# Side-chain changes in a minibinder for a Marinitoga DUF5680 protein

The target is a DUF5680 domain-containing protein from an unclassified Marinitoga, possibly just one domain of it. The binder is an 87-residue helical minibinder. All structures and binding effects described here are computed predictions, not experimental measurements.

Target sequence: MNELTNLKKFIFNAKQHTYASSKDGDEIINDDRSYEFKYQDKEFLYRDRYFGIDPFTGQEVVYYKNSPVWCMNYYGYTLENSKFRNEIFIFLKTALIQLNENYPFRGINNLRIGKFQYINKYKGDLLRFSGHEVIYYEKRIVYYLDYFGGEIKDQ

Starting binder: DDEEDELEMLKLIIEYLMEQVAEAIKESGGDSEKLKQMAKFLENLAEFVEDQAKSGKNSKGLKILAKILNILIKMLKAYAKKIDDDD

Co-folded model of the target and the binder:
Amino acid sequence: MNELTNLKKFIFNAKQHTYASSKDGDEIINDDRSYEFKYQDKEFLYRDRYFGIDPFTGQEVVYYKNSPVWCMNYYGYTLENSKFRNEIFIFLKTALIQLNENYPFRGINNLRIGKFQYINKYKGDLLRFSGHEVIYYEKRIVYYLDYFGGEIKDQ
Amino acid sequence: DDEEDELEMLKLIIEYLMEQVAEAIKESGGDSEKLKQMAKFLENLAEFVEDQAKSGKNSKGLKILAKILNILIKMLKAYAKKIDDDD
């Protein structure tokens, strides 16, 4: 109970930091060409390593006392054409401001601004989950991201 | 046209963000952590917007959005600091 609650809180705080990382805070790992963000609080370490811009893929891993205990994998892309890509990502970032602390993988937000709508749906819980987020322009899908993950047992 | 649609979208996003900042300040209740978290999100958004403004055809609207984001960030940080200093 308390360990799960501590894990939830840590993931939520880490995602706040990762979504807010400055251009000075992230390092490119040249041998695999990824961007990476790390956040540590006491015995927990969060690592988000990702590739690409559109499409993009990445993996979040949480370590407790240096052992991996949780992950989330994701793959996302825009649809239609690149003319909307800036607006789609601006809207996505706007929607992610309201992360759900009870389900810290992407949240369950539904946000409509003008002709754009963000919807996030998932199955399962923190320890084993899968879901997706979608952005609609009017009634067409213009952005899609799959995610899935859960607990890891290193032994 | 496409440029007018893009400017309208950015305007609506600005209005939404201004509402979210105002609500966060109103509901902070002596806890600066939510304000600091929102400021960090807006910083990430502003960085993305500034980078797109340098390379994009429609950079004027993006530059305006970036300026407003930086004002909102300053407001959030100032209020969070006032809360922390009062504690």
């Amino acid at each position: 109970m308390n360990e799960l609650t501590n894990l939830k809180k840590f993931i939520f705080n880490a995602k706040q930091h990762t979504y807010a990382s400055s251009k000075d805070g992230d390092e490119i790992i040249n041998d695999d060409r990824s961007y990476e963000f790390k956040y540590q609080d006491k015995e927990f370490l969060y690592r988000d390593r990702y590739f690409g811009i559109d499409p993009f893929t990445g993996q979040e891993v949480v370590y407790y006392k240096n052992s991996p205990v949780w992950c989330m994998n994701y793959y996302g892309y825009t649809l239609e054409n690149s003319k909307f890509r800036n607006e789609i990502f601006i809207f996505l970032k706007t929607a992610l401001i309201q992360l759900n602390e009870n389900y810290p993988f992407r949240g369950i937000n539904n946000l409509r601004i003008g002709k754009f709508q963000y919807i996030n749906k998932y199955k399962g819980d923190l320890l084993r989950f899968s879901g997706h987020e979608v952005i609609y322009y009017e009634k067409r899908i213009v952005y899609y991201l799959d995610y899935f993950g859960g607990e890891i047992k290193d032994q | 046209d496409d440029e007018e649609d893009e400017l309208e979208m950015l305007k609506l996003i600005i209005e939404y963000l201004m509402e979210q900042v105002a609500e966060a300040i109103k509901e902070s209740g002596g806890d600066s952590e939510k304000l600091k978290q929102m400021a960090k999100f807006l910083e990430n958004l502003a960085e993305f917007v500034e980078d797109q403004a340098k390379s994009g055809k429609n950079s004027k609207g993006l530059k305006i959005l970036a300026k407003i984001l930086n004002i909102l960030i300053k407001m959030l940080k100032a209020y969070a600091k006032k809360i922390d200093d009062d504690d």

The target's site centres on a helical face carrying Glu87, Ile90, Phe91, Lys93, Thr94 and Ile97. The binder's first helix lies between this face and the target's strand residues Leu111, Ile113 and Phe116. Its second helix covers the same face and reaches the target's Gln16, His17 and Ala20.

## N44F

N44F, in the binder's second helix, is predicted to destabilize the complex strongly. Asn44 packs on target Ala20, whereas phenylalanine lies against target Lys93, and binder Gln20 and Phe41 each lose a contact. The ring probably crowds its surroundings, so the starting design remains the running best.

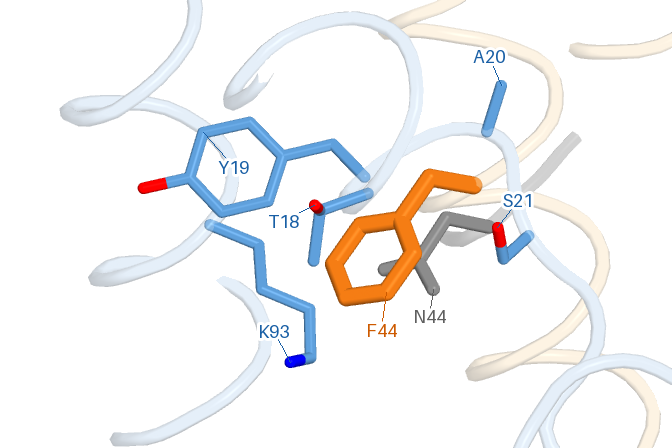
N44F near target Ala20 and Lys93, with the old side chain gray, the new one orange and target residues blue. Here and below, any dashes link polar atoms that lie close in one sampled model; the text follows the consensus of the predictions, so the two can differ.

## D5E

Predicted stability is essentially unchanged by D5E, in the first helix. Asp5 has no lasting target contact, while the longer glutamate forms a salt bridge with target Lys115 and a hydrogen bond to Tyr137. Such polar bonds may only repay the cost of displacing water. The change is not kept.

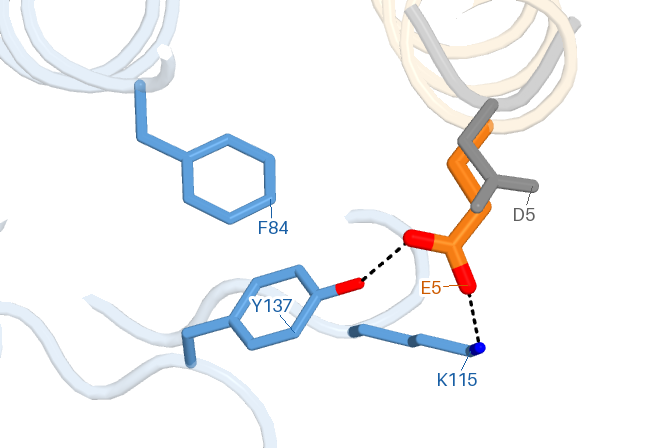
D5E with target Phe84, Lys115 and Tyr137.

## L17Y

L17Y, further along the first helix, is predicted to destabilize the complex severely. Like leucine, tyrosine packs on target Thr94, and it adds a hydrogen bond there. However, binder Tyr16, Gln20 and Phe41 all lose contacts, suggesting that the ring is too bulky. Leu17 stays.

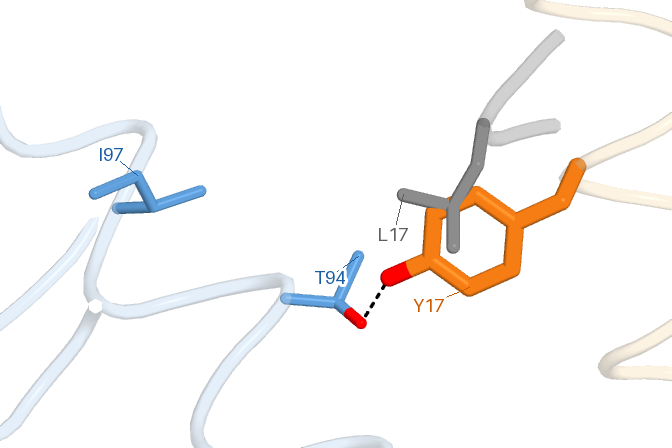
L17Y with target Thr94 and Ile97.

## E6Q/L65E

Together, E6Q and L65E are predicted to stabilize the complex, and this candidate becomes the running best. Binder Glu6 sits against the like-charged target Glu87, and glutamine replaces that repulsion with a hydrogen bond. In the third helix, Leu65 only grazes target Ile90, and Glu65 makes no lasting contact.

The binder also shifts, bringing its Glu33 to target His17 and its Phe41 onto Thr94. Charge relief is a plausible cause of the gain, but neither change is tested alone.

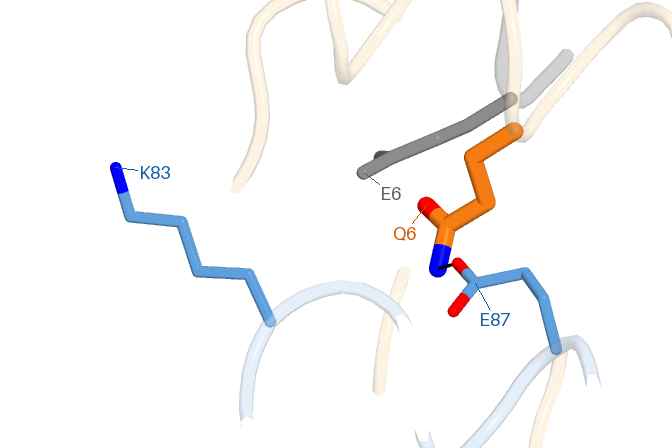
E6Q with target Lys83 and Glu87.

## F41H

The second-helix change F41H is predicted to destabilize the complex and is dropped. Phe41 packs on target Lys93, Thr94 and Ile97. Histidine keeps the outer two contacts but hydrogen-bonds to Thr94 instead of packing on it, apparently a poor exchange for a nonpolar ring.

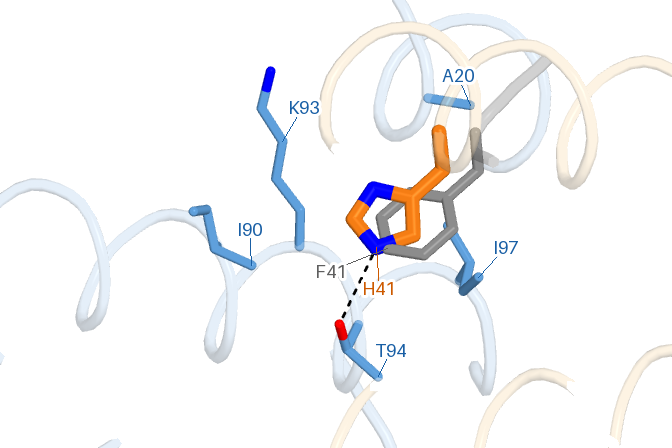
F41H with target Lys93, Thr94 and Ile97.

## D2N/K40H

Combining D2N with K40H is predicted to destabilize the complex, so neither is kept. Binder position 2 only brushes target Lys83 in either form. Histidine trades Lys40's packing on target Ser21 for a hydrogen bond to the Ala20 backbone, while binder Phe41 and Asn44 each lose a contact. That local disturbance may matter, though D2N could contribute.

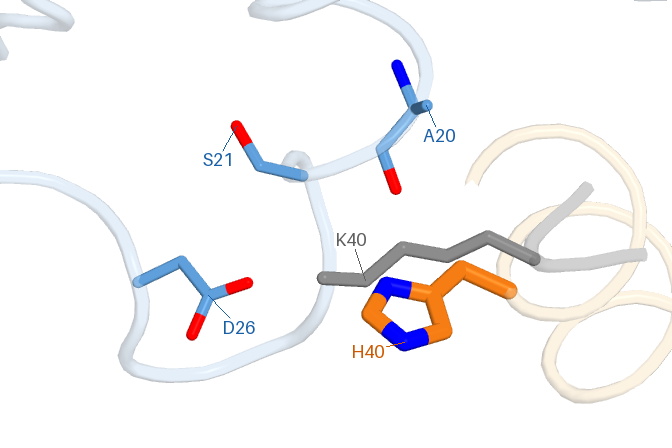
K40H with target Ala20, Ser21 and Asp26.

## Q6M/L12I

Q6M/L12I is predicted to destabilize the complex markedly and is discarded. Methionine still packs on target Glu87 but cannot replace glutamine's hydrogen bond. Ile12 sits more firmly on target Ile113 than Leu12 does, while binder Phe41 leaves Thr94. A nonpolar group beside a carboxylate is a likely cost, although the two effects cannot be separated.

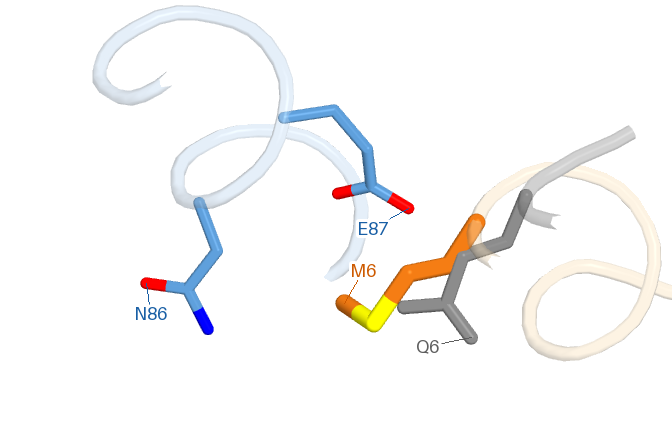
Q6M with target Asn86 and Glu87.

## L17S

A large predicted destabilization of the complex follows L17S. Leu17 now contacts target Thr94 only lightly; serine loses even that, and binder Leu45 comes off target Ile90. Since tyrosine also fares badly, leucine may be the right size to support the binder's interface helices. It is retained.

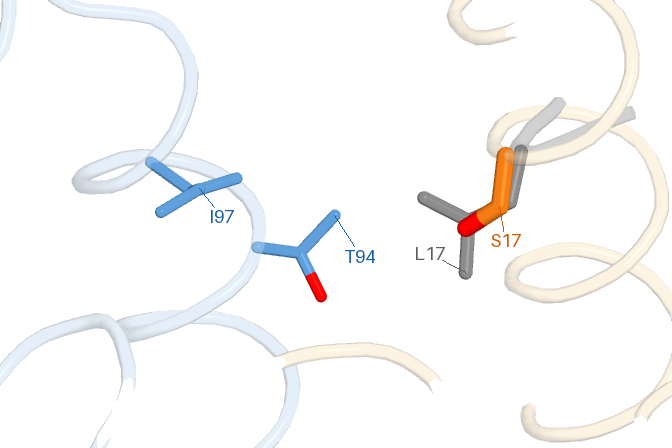
L17S with target Thr94 and Ile97.

## M9Q

M9Q, in the first helix, is predicted to destabilize the complex sharply. Met9 packs on target Glu87 and Phe116. Glutamine keeps Phe116 but turns toward Lys115, hydrogen-bonding to its backbone, and second-helix contacts rearrange. This partly aromatic spot seems to prefer a flexible nonpolar chain, so methionine stays.

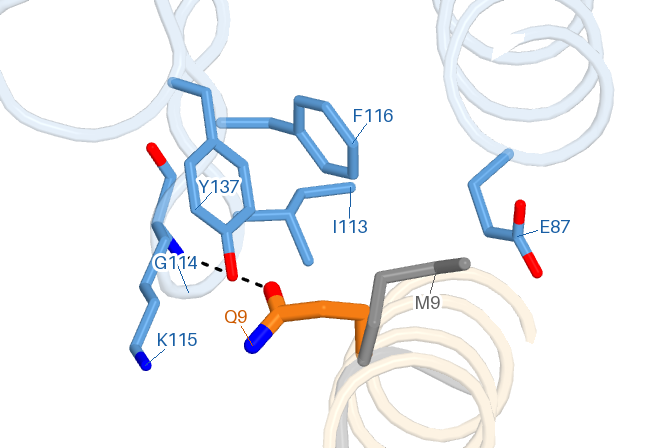
M9Q with target Glu87, Lys115 and Phe116.

## Y16T/K40V

The pair Y16T/K40V is predicted to destabilize the complex greatly and is set aside. Binder Tyr16 spans target Thr94, Leu111 and Ile113, and Lys40 rests on target Ser21. The candidate has no reliable modelled placement, so its contacts are unknown. Both replacements are shorter and β-branched, which could cost both reach and helix stability.

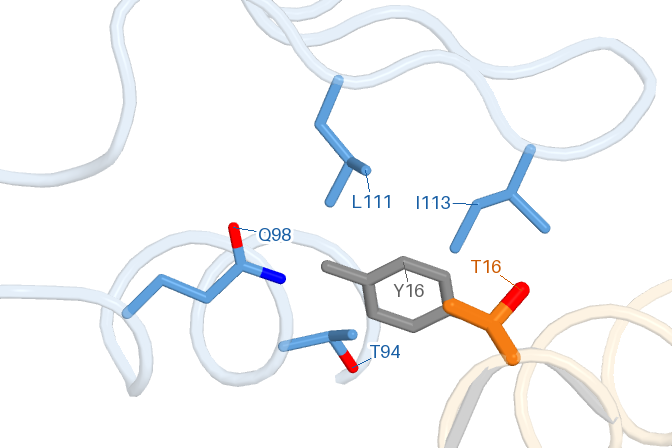
Y16T, laid onto the earlier design's pose, with target Thr94, Leu111 and Ile113.

## Q6H/E47W

Q6H with E47W is predicted to destabilize the complex and is not carried forward. His6 preserves the hydrogen bond to target Glu87 and adds packing on Phe84. In the second helix, Trp47 gives up glutamate's salt bridge with target Lys23 and finds no partner; binder Phe41 also leaves Thr94. The lost charge pair is a plausible but unisolated cause.

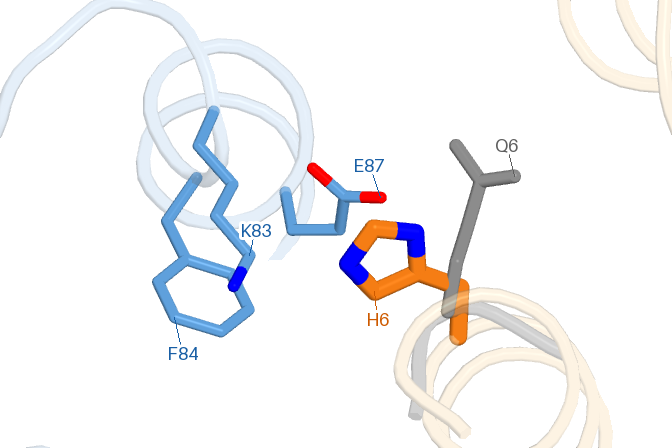
Q6H with target Lys83, Phe84 and Glu87.

## Q37V

Q37V, in the second helix, is predicted to stabilize the complex and gives a new running best. Binder Gln37 hardly reaches target Gln16, whereas valine packs on both Gln16 and His17. Binder Lys34 also settles against target Leu99. A compact nonpolar group probably fits this edge more snugly than a mobile amide.

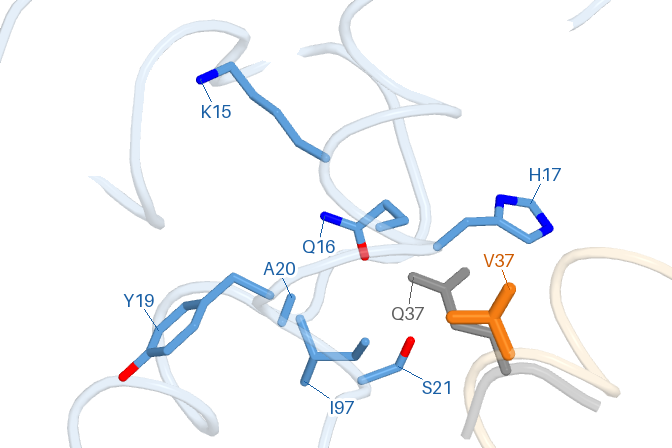
Q37V with target Gln16, His17 and Ile97.

## I14V/N44D

I14V/N44D is predicted to destabilize the complex substantially and is dropped. Binder position 14 has no lasting target contact with either residue. Asn44 hydrogen-bonds to the backbone of target Ser21 and Ser22 and packs on Lys23, while aspartate engages only Ser22. Binder Gln6 also loses its bond to Glu87. Losing the amide's donor group may explain this, though Val14 could alter the binder's own packing.

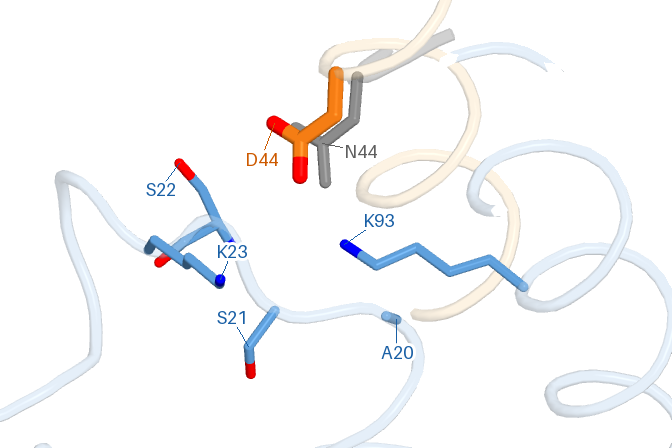
N44D with target Ser21, Ser22 and Lys23.

## F41H with Val37 present

On the current running best, F41H is again predicted to destabilize the complex. Packing on target Thr94 once more becomes a hydrogen bond, and binder Glu23 and Lys34 lose touch with target Leu99. The repeat suggests a real preference for nonpolar contact in the model, and Phe41 stays.

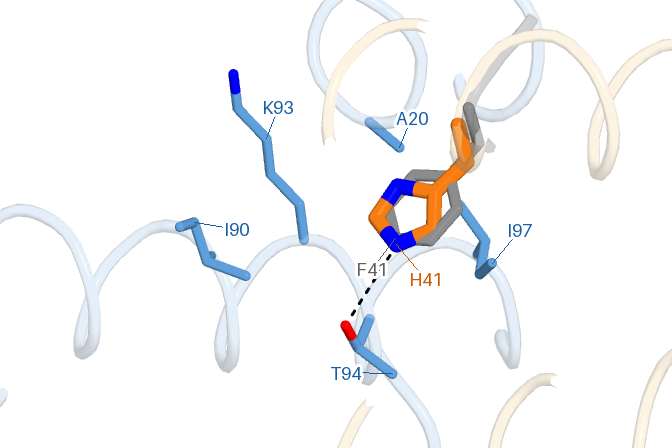
F41H with target Ile90, Lys93, Thr94 and Ile97.

## K40W

With K40W, the complex is predicted to be strongly destabilized. Lys40 packs on target Ser21 and now forms a salt bridge with Asp26. Tryptophan spreads over target His17, Ala20, Ser21, Asp26 and Phe37, but the charge pair and the binder's contacts with Leu99 disappear. Broader packing apparently cannot compensate, so lysine remains.

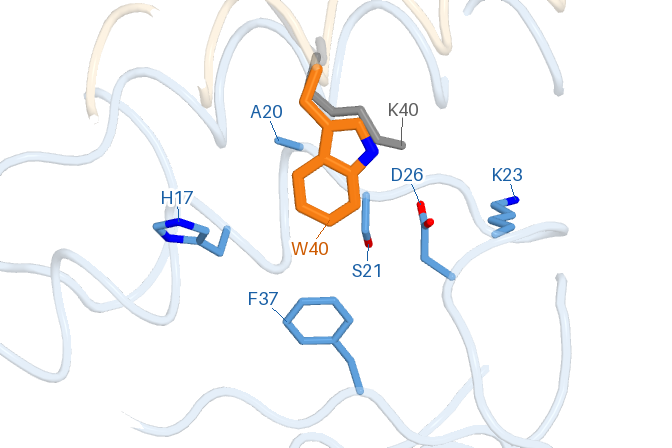
K40W with target His17, Ala20, Ser21, Asp26 and Phe37.

## F41Q

F41Q is predicted to destabilize the complex heavily and is discarded. Of phenylalanine's packing on target Lys93, Thr94 and Ile97, glutamine keeps only Ile97, adding a hydrogen bond to target Gln16. Binder Gln6 and Glu33 lose their hydrogen bonds too. The penalty exceeds histidine's, consistent with a need for both ring shape and nonpolar surface.

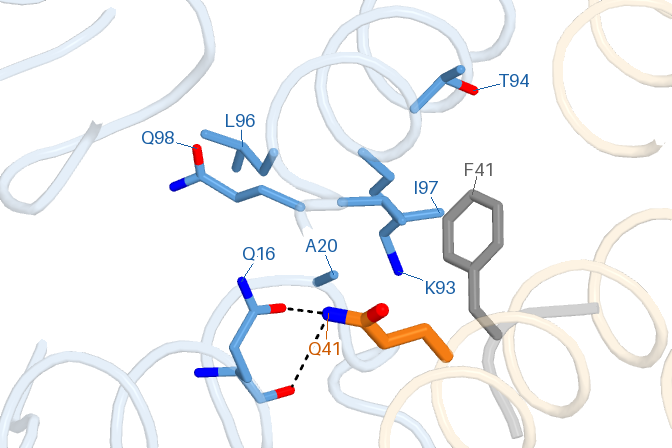
F41Q with target Gln16, Lys93, Thr94 and Ile97.

## D5E/L12S

D5E/L12S is predicted to stabilize the complex and becomes the running best. Asp5 already pairs with target Lys115 in this background. Glutamate keeps that bridge, packs on Phe84 and Tyr137 and hydrogen-bonds to Tyr137, despite nearing the like-charged Glu138. Ser12 packs on target Ile113, which Leu12 only skims.

Binder Glu8 gains a salt bridge with Lys115, and Asp2 and Met9 reach Phe84, while Ile13 leaves Ile113. The smaller serine may let the helix settle closer. D5E alone was neutral in an earlier background and L12S is never tested alone, so the credit belongs to the pair.

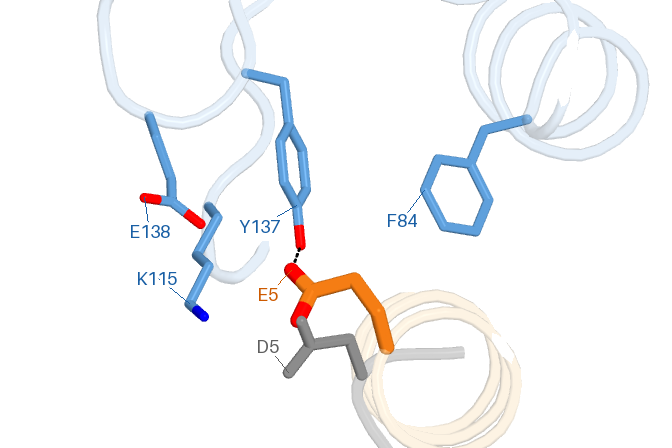
D5E with target Phe84, Lys115, Tyr137 and Glu138.

## The resulting design

The best design overall carries D5E, E6Q, L12S, Q37V and L65E. It is predicted to form a much more stable complex than the starting binder, with a confidently modelled interface.

Final binder: DDEEEQLEMLKSIIEYLMEQVAEAIKESGGDSEKLKVMAKFLENLAEFVEDQAKSGKNSKGLKIEAKILNILIKMLKAYAKKIDDDD

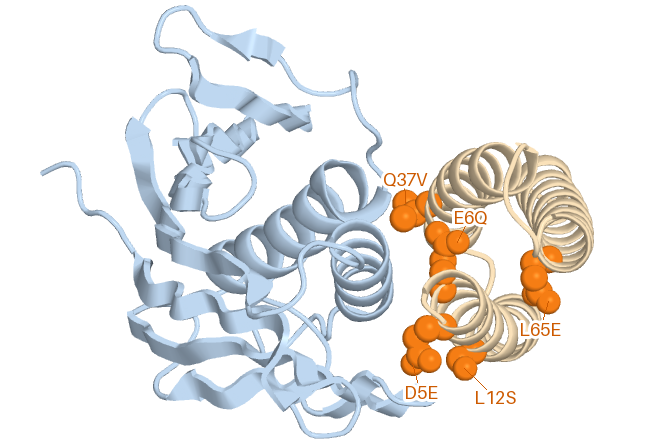
The final complex, with the target pale blue, the binder pale orange and side chains that differ from the start as orange spheres.

## What this target wants

The predictions favor a largely nonpolar centre. Binder Phe41 covers target Lys93, Thr94 and Ile97, Met9 lies against Phe84 and Phe116, and Tyr16 spans Thr94, Leu111 and Ile113. Leucine suits position 17, and compact valine suits position 37. Binder Ile13, Leu45 and Phe48 pack on target Ile90 but are never varied.

Around that centre, they favor matched polar groups: neutral Gln6 beside target Glu87, Glu5 and Glu8 toward Lys115, Lys40 toward Asp26, Glu47 toward Lys23, and Asn44 against the backbone of Ser21 and Ser22. A small residue at binder position 12 works alongside Glu5. Several of these preferences rest on paired changes and are less certain.

The predictions argue against polar replacements at binder positions 9 and 41, large rings at 17, 40 and 44, serine at 17 and, more tentatively, an acid facing target Glu87. An added hydrogen bond or wider contact tends not to help when it displaces existing packing or a charge pair.